The starting design is an antibody Fv that sits across both ends of its target, a hemerythrin domain-containing protein from a Nitrospinota bacterium. All structures and binding outcomes here come from computer prediction, and none has been measured.

Target: MKRSQELIRFSREHHPALVLARRVKLNAPGGGVFKRLAGEFPAKWKKEIAPHFAEEERSILPRLVAAGATELAERLQRDHAELRRLSTQAMGGDAAALKEFGKLIYDHIRFEERVLFPYYEKLTGLF

Starting design: VH: EVQLVQSGAEVKKPGESLKISCKGSGYTFTDRPLHWVRQAPGQRLEWMGSIDPEDGETAYNQKFKDRFVFSLDTSVSTAYLQISSLKAEDTAVYYCARGSHDNKVYWGQGTTVTVSS VL: DIQMTQSPSSVSASVGDRVTITCSASQGIAFHLNWYQQKPGKAPKLLIYHVDNLQSGVPSRFSGSGSGTDFTLTISSLQPEDFATYYCQYNGFGIATFGGGTKLEIK

Folding the sequences together gives this model.
């Protein structure tokens, strides 16, 4: 199934976040690899993940709302809000928050790829 | 380059049948549903329905649920519109059309059908 | 069942005029409103999709606006090549309904 260029771009941006999620999952918080991931996280959040969320909220969310897809719109907003809260805690040195961020961003990306994006293609498709 | 090429003009008498073809090229035929649109002389465009080449599912505008049949031959990337028991009011141009994921719509050139005694 | 009511049914205007065509839906259709141009003997051409998005290659003198049930196509400065019939279209979730058309004649 072919996706719009907008959704292809969002899907490409998901890959680095999935890599982060996997690395956070596989490494213990006290270990050197985890500490390196925690040190790199603020830049990845600021440069990649936060702008990605903002763009989804700017381009996808208004159309979900206009179409009355309130459950999908609310899920998108709730997941993004929680991931922002966890990111703030993780950047403050909370290793458990970074672990939880990894779990939630994985689940969130799967929701977008398997549920939200297929719906959005049907919603915005011509003919 | 995406193209939809339709079969040529038809002149028919009432009671006969016809089958219009719409051959797609330049895209994956199963990516998007193919739609049929009718335009009688001097009249508005009328959406007739669609067929999904992925699974053969059809959707018909209720006005066109009788005498009009959509079908496919995916081996040659072609959709068909069959009209049976032709009536004078079936005189029209018949278009096939499909959308794309980049917010474009592609139209066939139209097939002119004239039904007269 | 969504019905699209388009007005006027025809309009005659001069080159350089501003022309406005309206389209009303029988119920709210969100952003699922498109505009087509059709010249005699030709297939329809998509001008504007989702209310106000100009299709690539369409001159900027064309614009769309509206929300809910009431939508407008505007041509800001009419050109000789704009002689055509214009259709609004509801198109959402695999269904389409066209308006009755507006025939634009250039004096």
């Amino acid at each position: 199934m072919k996706r719009s260029q907008e959704l292809i771009r969002f899907s490409r941006e998901h890959h680095p976040a999935l890599v982060l999620a996997r690395r956070v999952k596989l490494n213990a918080p006290g270990g050197g690899v985890f500490k390196r991931l925690a040190g790199e996280f603020p830049a990845k959040w600021k440069k990649e993940i936060a702008p990605h969320f903002a763009e989804e909220e700017r381009s996808i969310l208004p159309r979900l709302v206009a179409a009355g897809a309130t459950e999908l719109a609310e899920r998108l907003q709730r997941d993004h809000a929680e991931l922002r809260r966890l990111s703030t805690q993780a950047m403050g040195g909370d290793a458990a928050a970074l672990k939880e961020f990894g779990k939630l961003i994985y689940d969130h990306i799967r929701f977008e790829e398997r549920v939200l994006f297929p719906y959005y293609e049907k919603l915005t498709g011509l003919f | 380059e995406v193209q939809l090429v339709q079969s040529g003009a038809e002149v028919k008498k009432p009671g006969e049948s016809l089958k219009i073809s719409c051959k797609g090229s330049g895209y994956t035929f199963t990516d998007r549903p193919l739609h049929w649109v009718r335009q009688a002389p001097g009249q508005r465009l009328e959406w007739m329905g669609s067929i999904d080449p992925e699974d053969g599912e059809t959707a018909y505008n209720q006005k066109f649920k009788d005498r009009f049949v959509f079908s496919l031959d995916t081996s040659v990337s072609t959709a068909y519109l069959q009209i049976s028991s032709l009536k004078a009011e079936d005189t029209a141009v018949y278009y096939c059309a499909r959308g794309s994921h980049d917010n474009k719509v592609y139209w066939g050139q139209g097939t002119t059908v004239t039904v007269s005694s | 069942d969504i019905q699209m009511t388009q007005s006027p049914s025809s309009v005659s205007a001069s080159v350089g005029d501003r022309v406005t065509i309206t389209c009303s839906a029988s119920q709210g259709i969100a952003f699922h409103l498109n505009w087509y141009q059709q010249k005699p003997g030709k297939a329809p051409k998509l001008l504007i999709y989702h209310v106000d998005n100009l299709q690539s290659g369409v001159p900027s003198r064309f614009s769309g606006s509206g929300s809910g049930t009431d939508f407008t196509l505007t041509i800001s400065s009419l050109q000789p090549e704009d002689f055509a019939t214009y259709y609004c279209q509801y198109n959402g979730f695999g269904i389409a309904t066209f308006g009755g058309g507006t025939k634009l004649e250039i004096k």

Residues are numbered sequentially along each chain. H: and L: mark the antibody's heavy and light chains, and residues without a prefix belong to the target.

The target's C-terminal Leu126 and Phe127 lie between the two antibody chains, against side chains that include H:His35, H:Val105 and L:Tyr49. The light chain also covers the helical residues Arg63, Tyr119, Leu123 and Thr124, while H:His101 reaches the N-terminal stretch from Lys2 to Ser4.

## Candidate 1: L:F93K

L:Phe93, in CDR-L3, rests against Tyr119 and Leu123. When introduced into this binder, L:F93K improves predicted binding, and it is carried forward.

The lysine finds no steady partner, but L:Asn91 gains a hydrogen bond to the Gly125 backbone and H:Val37 meets Phe127. Removing the ring may let the target's tail settle differently.

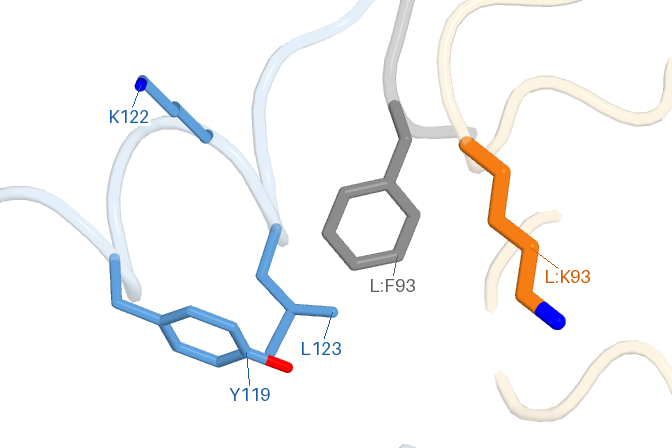
L:F93K beside Tyr119, Lys122 and Leu123, with the old side chain gray, the new one orange and target residues blue. Each close-up shows one of several predicted models, with close polar atoms joined by dashes; some don't hold up in repeat predictions, and the text doesn't count them.

## Candidate 2: H:R32Y + L:N91K

H:Arg32, in CDR-H1, only grazes Gly125. L:Asn91, in CDR-L3, bonds to that residue's backbone and lies against Leu126 and Phe127. Our calculations indicate that the pair strongly disfavors complex formation.

No reliable pose emerges. A longer side chain at L:91 could crowd the tail, but either change might be responsible.

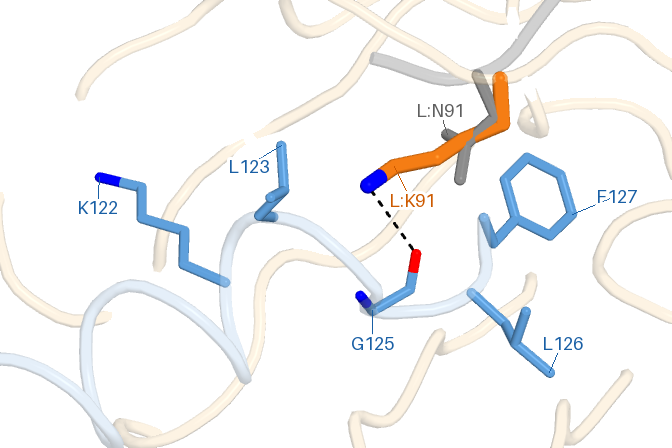
L:N91K with Lys122, Leu123 and Gly125 to Phe127.

## Candidate 3: L:A30G + L:N91K

The same replacement of L:Asn91 now comes with a change at L:Ala30, a CDR-L1 residue that brushes Ala66. Predicted affinity is severely compromised.

Again the complex has no dependable pose. Suspicion falls on the shared lysine, although it has not been tried alone.

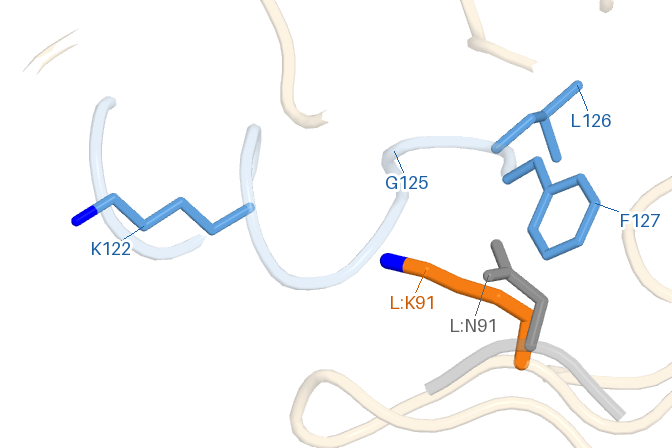
L:N91K near Lys122 and Gly125 to Phe127.

## Candidate 4: L:H32L + L:N91K + L:G94D

L:His32, in CDR-L1, contacts Leu123, L:Asn91 holds the tail, and L:Gly94 has no steady partner. Together, these changes improve predicted binding, and all three join the best design so far.

L:Lys91 hydrogen-bonds to the backbone of Lys122 and Gly125, and lies along the tail. An amine suits the exposed carbonyl oxygens where a helix ends. L:Leu32 keeps the Leu123 contact, L:Asp94 stays unengaged, and the heavy chain gains contacts with Met1 and Lys2. The lysine seems to depend on its surroundings, perhaps on leucine replacing histidine nearby, but no change is isolated.

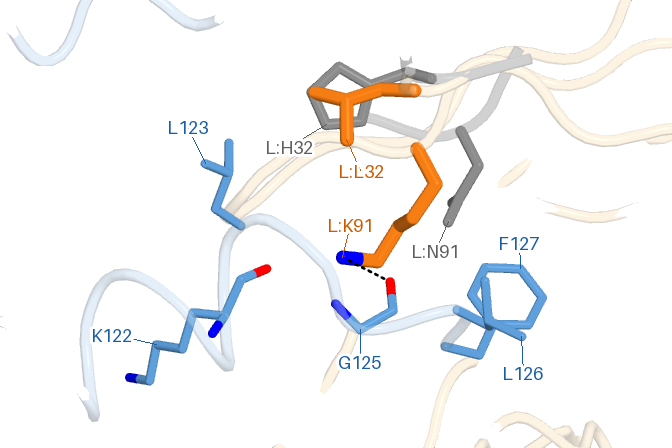
L:N91K and L:H32L with Lys122, Leu123 and Gly125 to Phe127.

## Candidate 5: H:T30Y + L:F31L + L:K91H

H:Thr30 skims Met1, L:Phe31 lies against Arg63 and Thr124, and L:Lys91 bonds to the backbone at the helix end. Our calculations indicate that this set strongly disfavors binding.

H:Tyr30 finds no steady partner and L:Leu31 hardly reaches Arg63. L:His91 bonds to the Leu123 backbone instead of the lysine's partners. New heavy-chain salt bridges to Lys122 apparently cannot offset these losses and those at Met1 and Lys2.

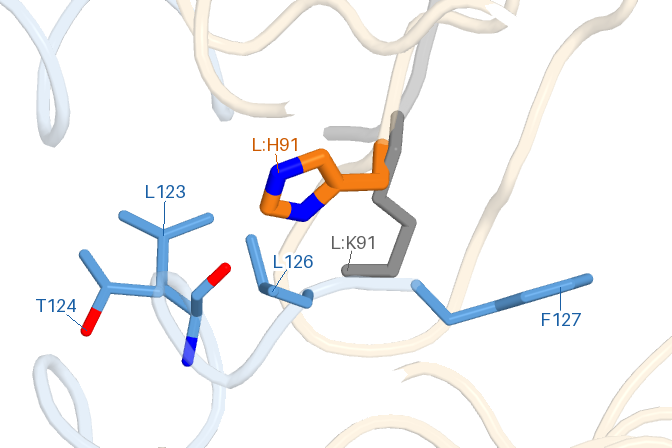
L:K91H with Leu123, Thr124, Leu126 and Phe127, the old binder overlaid on the new pose.

## Candidate 6: L:L32V + L:K91F

L:Leu32 sits against Leu123, and L:Lys91 both touches and hydrogen-bonds to the tail. Modelled affinity for this pair is heavily compromised.

The shorter valine scarcely reaches Leu123. Phenylalanine still covers Gly125 to Phe127, but its ring cannot donate the lysine's hydrogen bonds. Either loss could explain the drop.

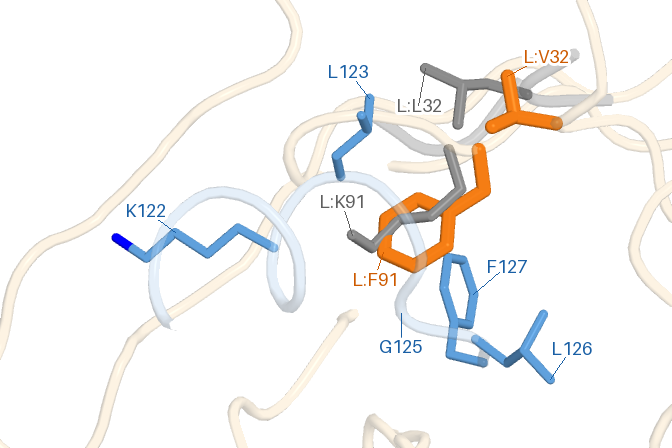
L:K91F and L:L32V with Lys122, Leu123 and Gly125 to Phe127.

## Candidate 7: H:G99W + H:N103T + H:K104W

In CDR-H3, H:Gly99 grazes Phe127, H:Asn103 rests on Leu126, and H:Lys104 just reaches Leu126. When introduced together, these changes greatly impair predicted binding.

The complex cannot be placed with confidence. The tryptophans may take up space the tail needs, or reshape the loop.

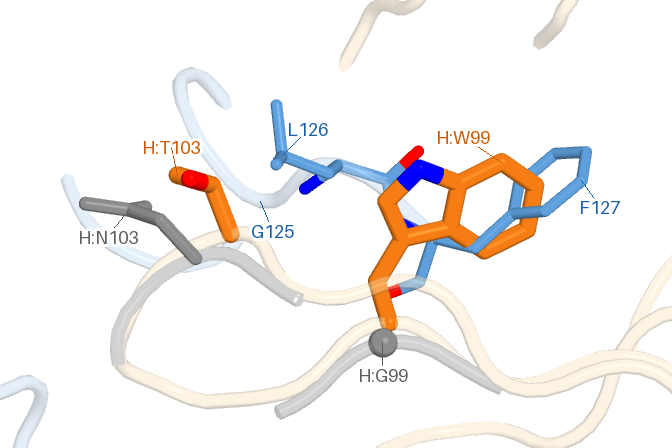
H:G99W and H:N103T near Gly125 to Phe127, with the variant overlaid on the earlier design's pose.

## Candidate 8: H:R32Y

In the best design so far, H:Arg32 hydrogen-bonds to the Lys2 backbone. Our calculations indicate that H:R32Y is roughly neutral toward complex formation, and the arginine stays.

Tyrosine makes no steady contact, but CDR-H3 gains hydrogen bonds to the backbone of Glu121 and Leu126, which may compensate. The arginine's bond looks dispensable here.

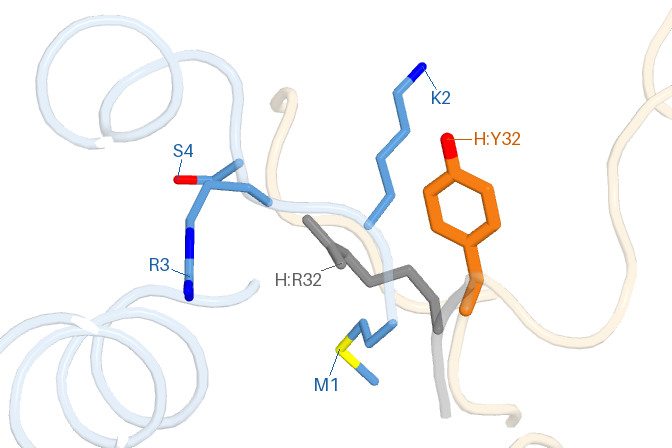
H:R32Y beside Met1, Lys2, Arg3 and Ser4.

## Candidate 9: H:H101N + L:Y49R

H:His101 touches Lys2 and pairs backbone to backbone with Gln5, while the framework residue L:Tyr49 lies against Leu126. Predicted affinity is improved, and both changes are carried forward.

H:Asn101 keeps those contacts, adds one with Ser4 and hydrogen-bonds to the Arg3 backbone. L:Arg49 still contacts Leu126. A compact amide plausibly fits the N-terminal stretch better than a ring, though the gain could come from either change.

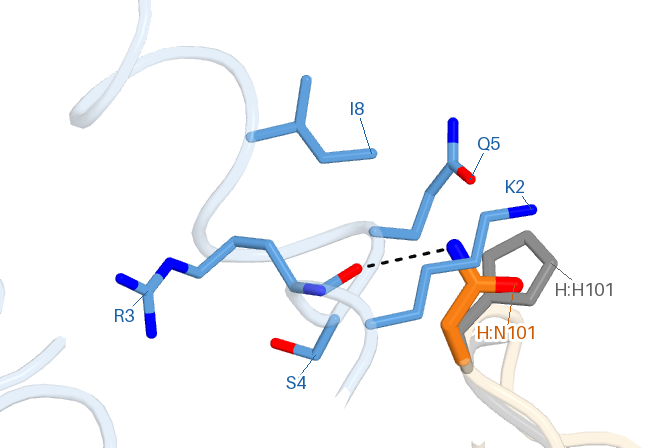
H:H101N with Lys2 to Gln5 and Ile8.

## Candidate 10: L:F31L

L:Phe31, in CDR-L1, spans Arg63 and Thr124. When introduced alone, L:F31L sharply impairs predicted binding.

Leucine loses Thr124 and only brushes Arg63, and contacts with Arg3, Leu126 and Phe127 slip elsewhere. This site seems to need the reach and flat face of a ring, which can lie against an arginine. The same change may account for much of candidate 5's decline.

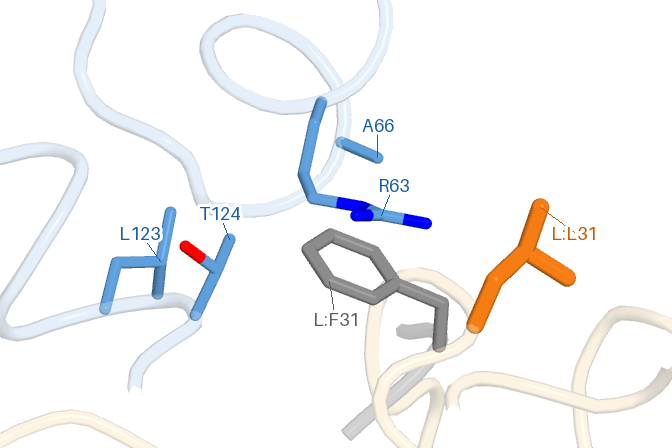
L:F31L among Arg63, Ala66, Leu123 and Thr124.

## Candidate 11: H:D102W

H:Asp102, in CDR-H3, rests against Gln5. Our calculations indicate that H:D102W strongly disfavors complex formation.

Tryptophan also touches Gln5, but neighboring H:Asn101 lets go of Lys2 and Arg3, and H:Arg32 loses Met1. Although new contacts form toward the C-terminus, the bulky ring probably unsettles the N-terminal grip.

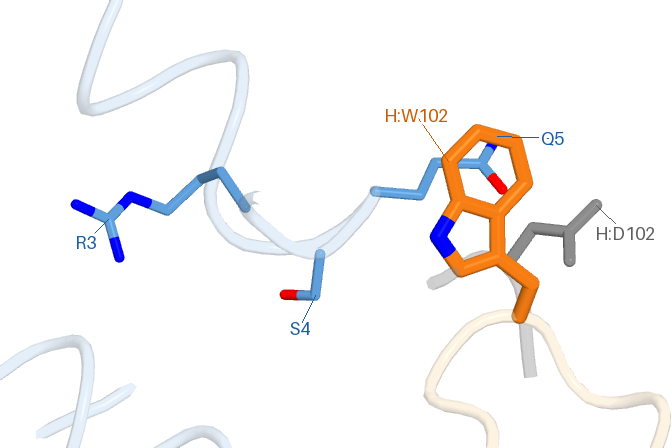
H:D102W beside Arg3, Ser4 and Gln5.

## Candidate 12: H:T30W + H:H35Y + L:G92W

H:Thr30 lightly touches Met1, H:His35 lies against Phe127, and L:Gly92 grazes Lys122 and Leu123. Computed affinity for this set is severely compromised.

No trustworthy pose results. Each change adds bulk, and crowding at H:35 or L:92 is a reasonable but untested explanation.

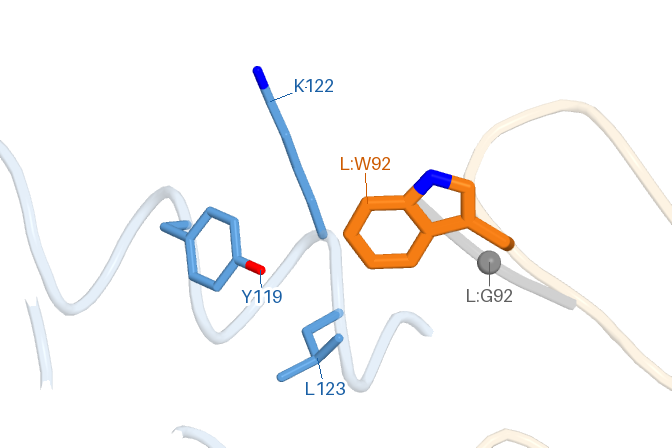
L:G92W near Tyr119, Lys122 and Leu123.

## Candidate 13: L:N34F

L:Asn34, at the end of CDR-L1, makes only glancing contact with Leu126. In this binder, L:N34F greatly impairs predicted binding.

The ring does press against Leu126, and Phe127 gains heavy-chain contacts, but H:Asn103 loses Leu126 while H:Arg32 and H:Glu54 lose Met1. The extra bulk may shift the target, though the contacts do not clearly explain so large a drop.

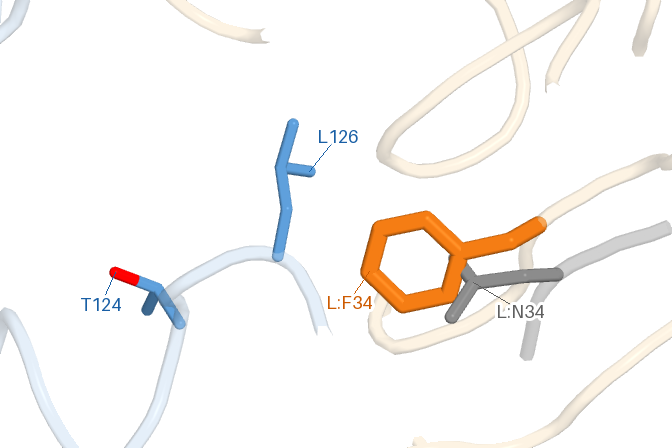
L:N34F with Thr124 and Leu126.

## Candidate 14: H:G99F + H:D102Y + L:G92Y

H:Gly99 skims Leu126 and Phe127, H:Asp102 contacts Gln5, and L:Gly92 skims Lys122 and Leu123. Our calculations indicate that this combination strongly disfavors binding.

The pose is too uncertain to read. Each position has now taken different aromatics in poorly performing candidates, suggesting limited room, although neither glycine has been changed alone.

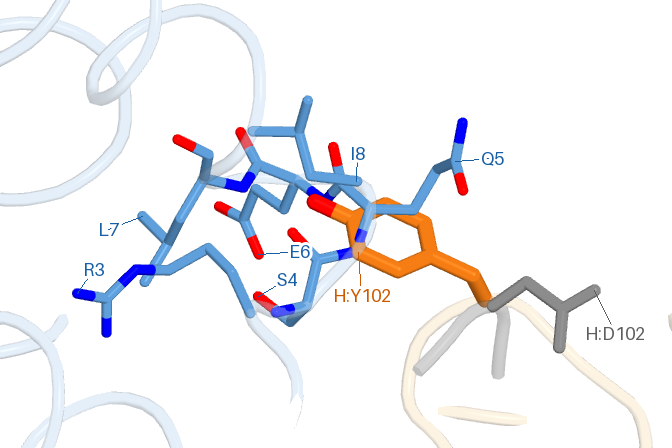
H:D102Y near Arg3 to Ile8, with the variant overlaid on the earlier design's pose.

## Candidate 15: H:E54N + L:N34L + L:A96V

H:Glu54, in CDR-H2, hydrogen-bonds to the Met1 backbone. L:Asn34 grazes Leu126, and L:Ala96 touches Phe127. Predicted affinity is compromised.

H:Asn54 has no steady contact, and CDR-H1 also releases Met1 and Lys2. L:Leu34 remains marginal to Leu126, and L:Val96 keeps Phe127. The loosened N-terminus is a plausible cause, but the changes cannot be separated.

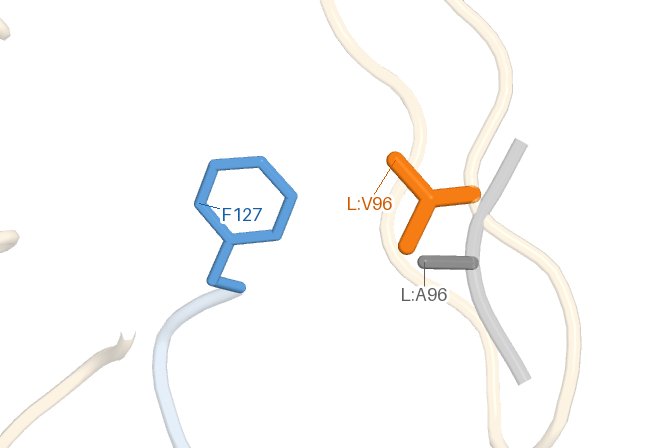
L:A96V next to Phe127.

## What the predictions favor

The best design overall is candidate 9, which carries H:H101N + L:H32L + L:Y49R + L:N91K + L:F93K + L:G94D. It is predicted to bind far better than the start, with a confidently modelled interface.

Final design: VH: EVQLVQSGAEVKKPGESLKISCKGSGYTFTDRPLHWVRQAPGQRLEWMGSIDPEDGETAYNQKFKDRFVFSLDTSVSTAYLQISSLKAEDTAVYYCARGSNDNKVYWGQGTTVTVSS VL: DIQMTQSPSSVSASVGDRVTITCSASQGIAFLLNWYQQKPGKAPKLLIRHVDNLQSGVPSRFSGSGSGTDFTLTISSLQPEDFATYYCQYKGKDIATFGGGTKLEIK

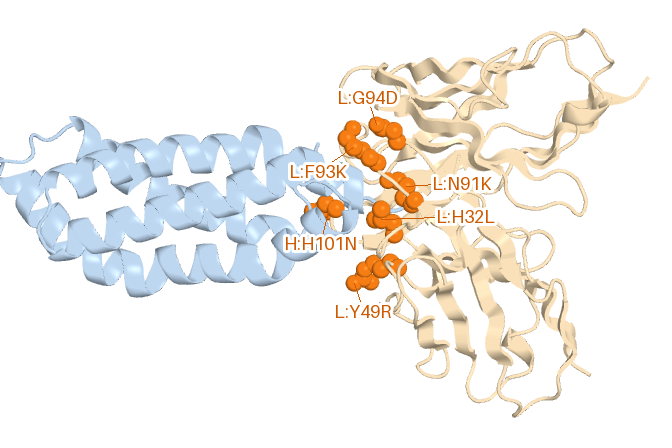
The whole final complex, with the target pale blue, the binder pale orange and side chains that differ from the start as orange spheres.

The predictions favor a pocket for the target's tail. H:His35, H:Trp47, H:Val105, L:Tyr36, L:Ala96 and L:Phe98 surround Phe127, while L:Tyr36 and L:Gln89 hydrogen-bond to its backbone. H:Asn103, L:Arg49 and L:His50 flank Leu126.

Along the helices, they favor an aromatic ring at L:31 for Arg63 and Thr124, and lysine over phenylalanine at L:93. Lysine at L:91 supplies backbone hydrogen bonds, but has helped only in company with L:Leu32, which covers Leu123, and L:Asp94.

At the N-terminus, the favored design uses polar side chains: asparagine at H:101 and glutamate at H:54 to bond with the backbone, and a small aspartate at H:102. H:32 tolerates either arginine or tyrosine.

The main things to avoid are losing the ring at L:31 and adding large aromatics at H:102 or L:34, and probably at the glycines H:99 and L:92. Extra contacts with Phe127 repeatedly fail to rescue predicted binding when the hold on the N-terminus loosens.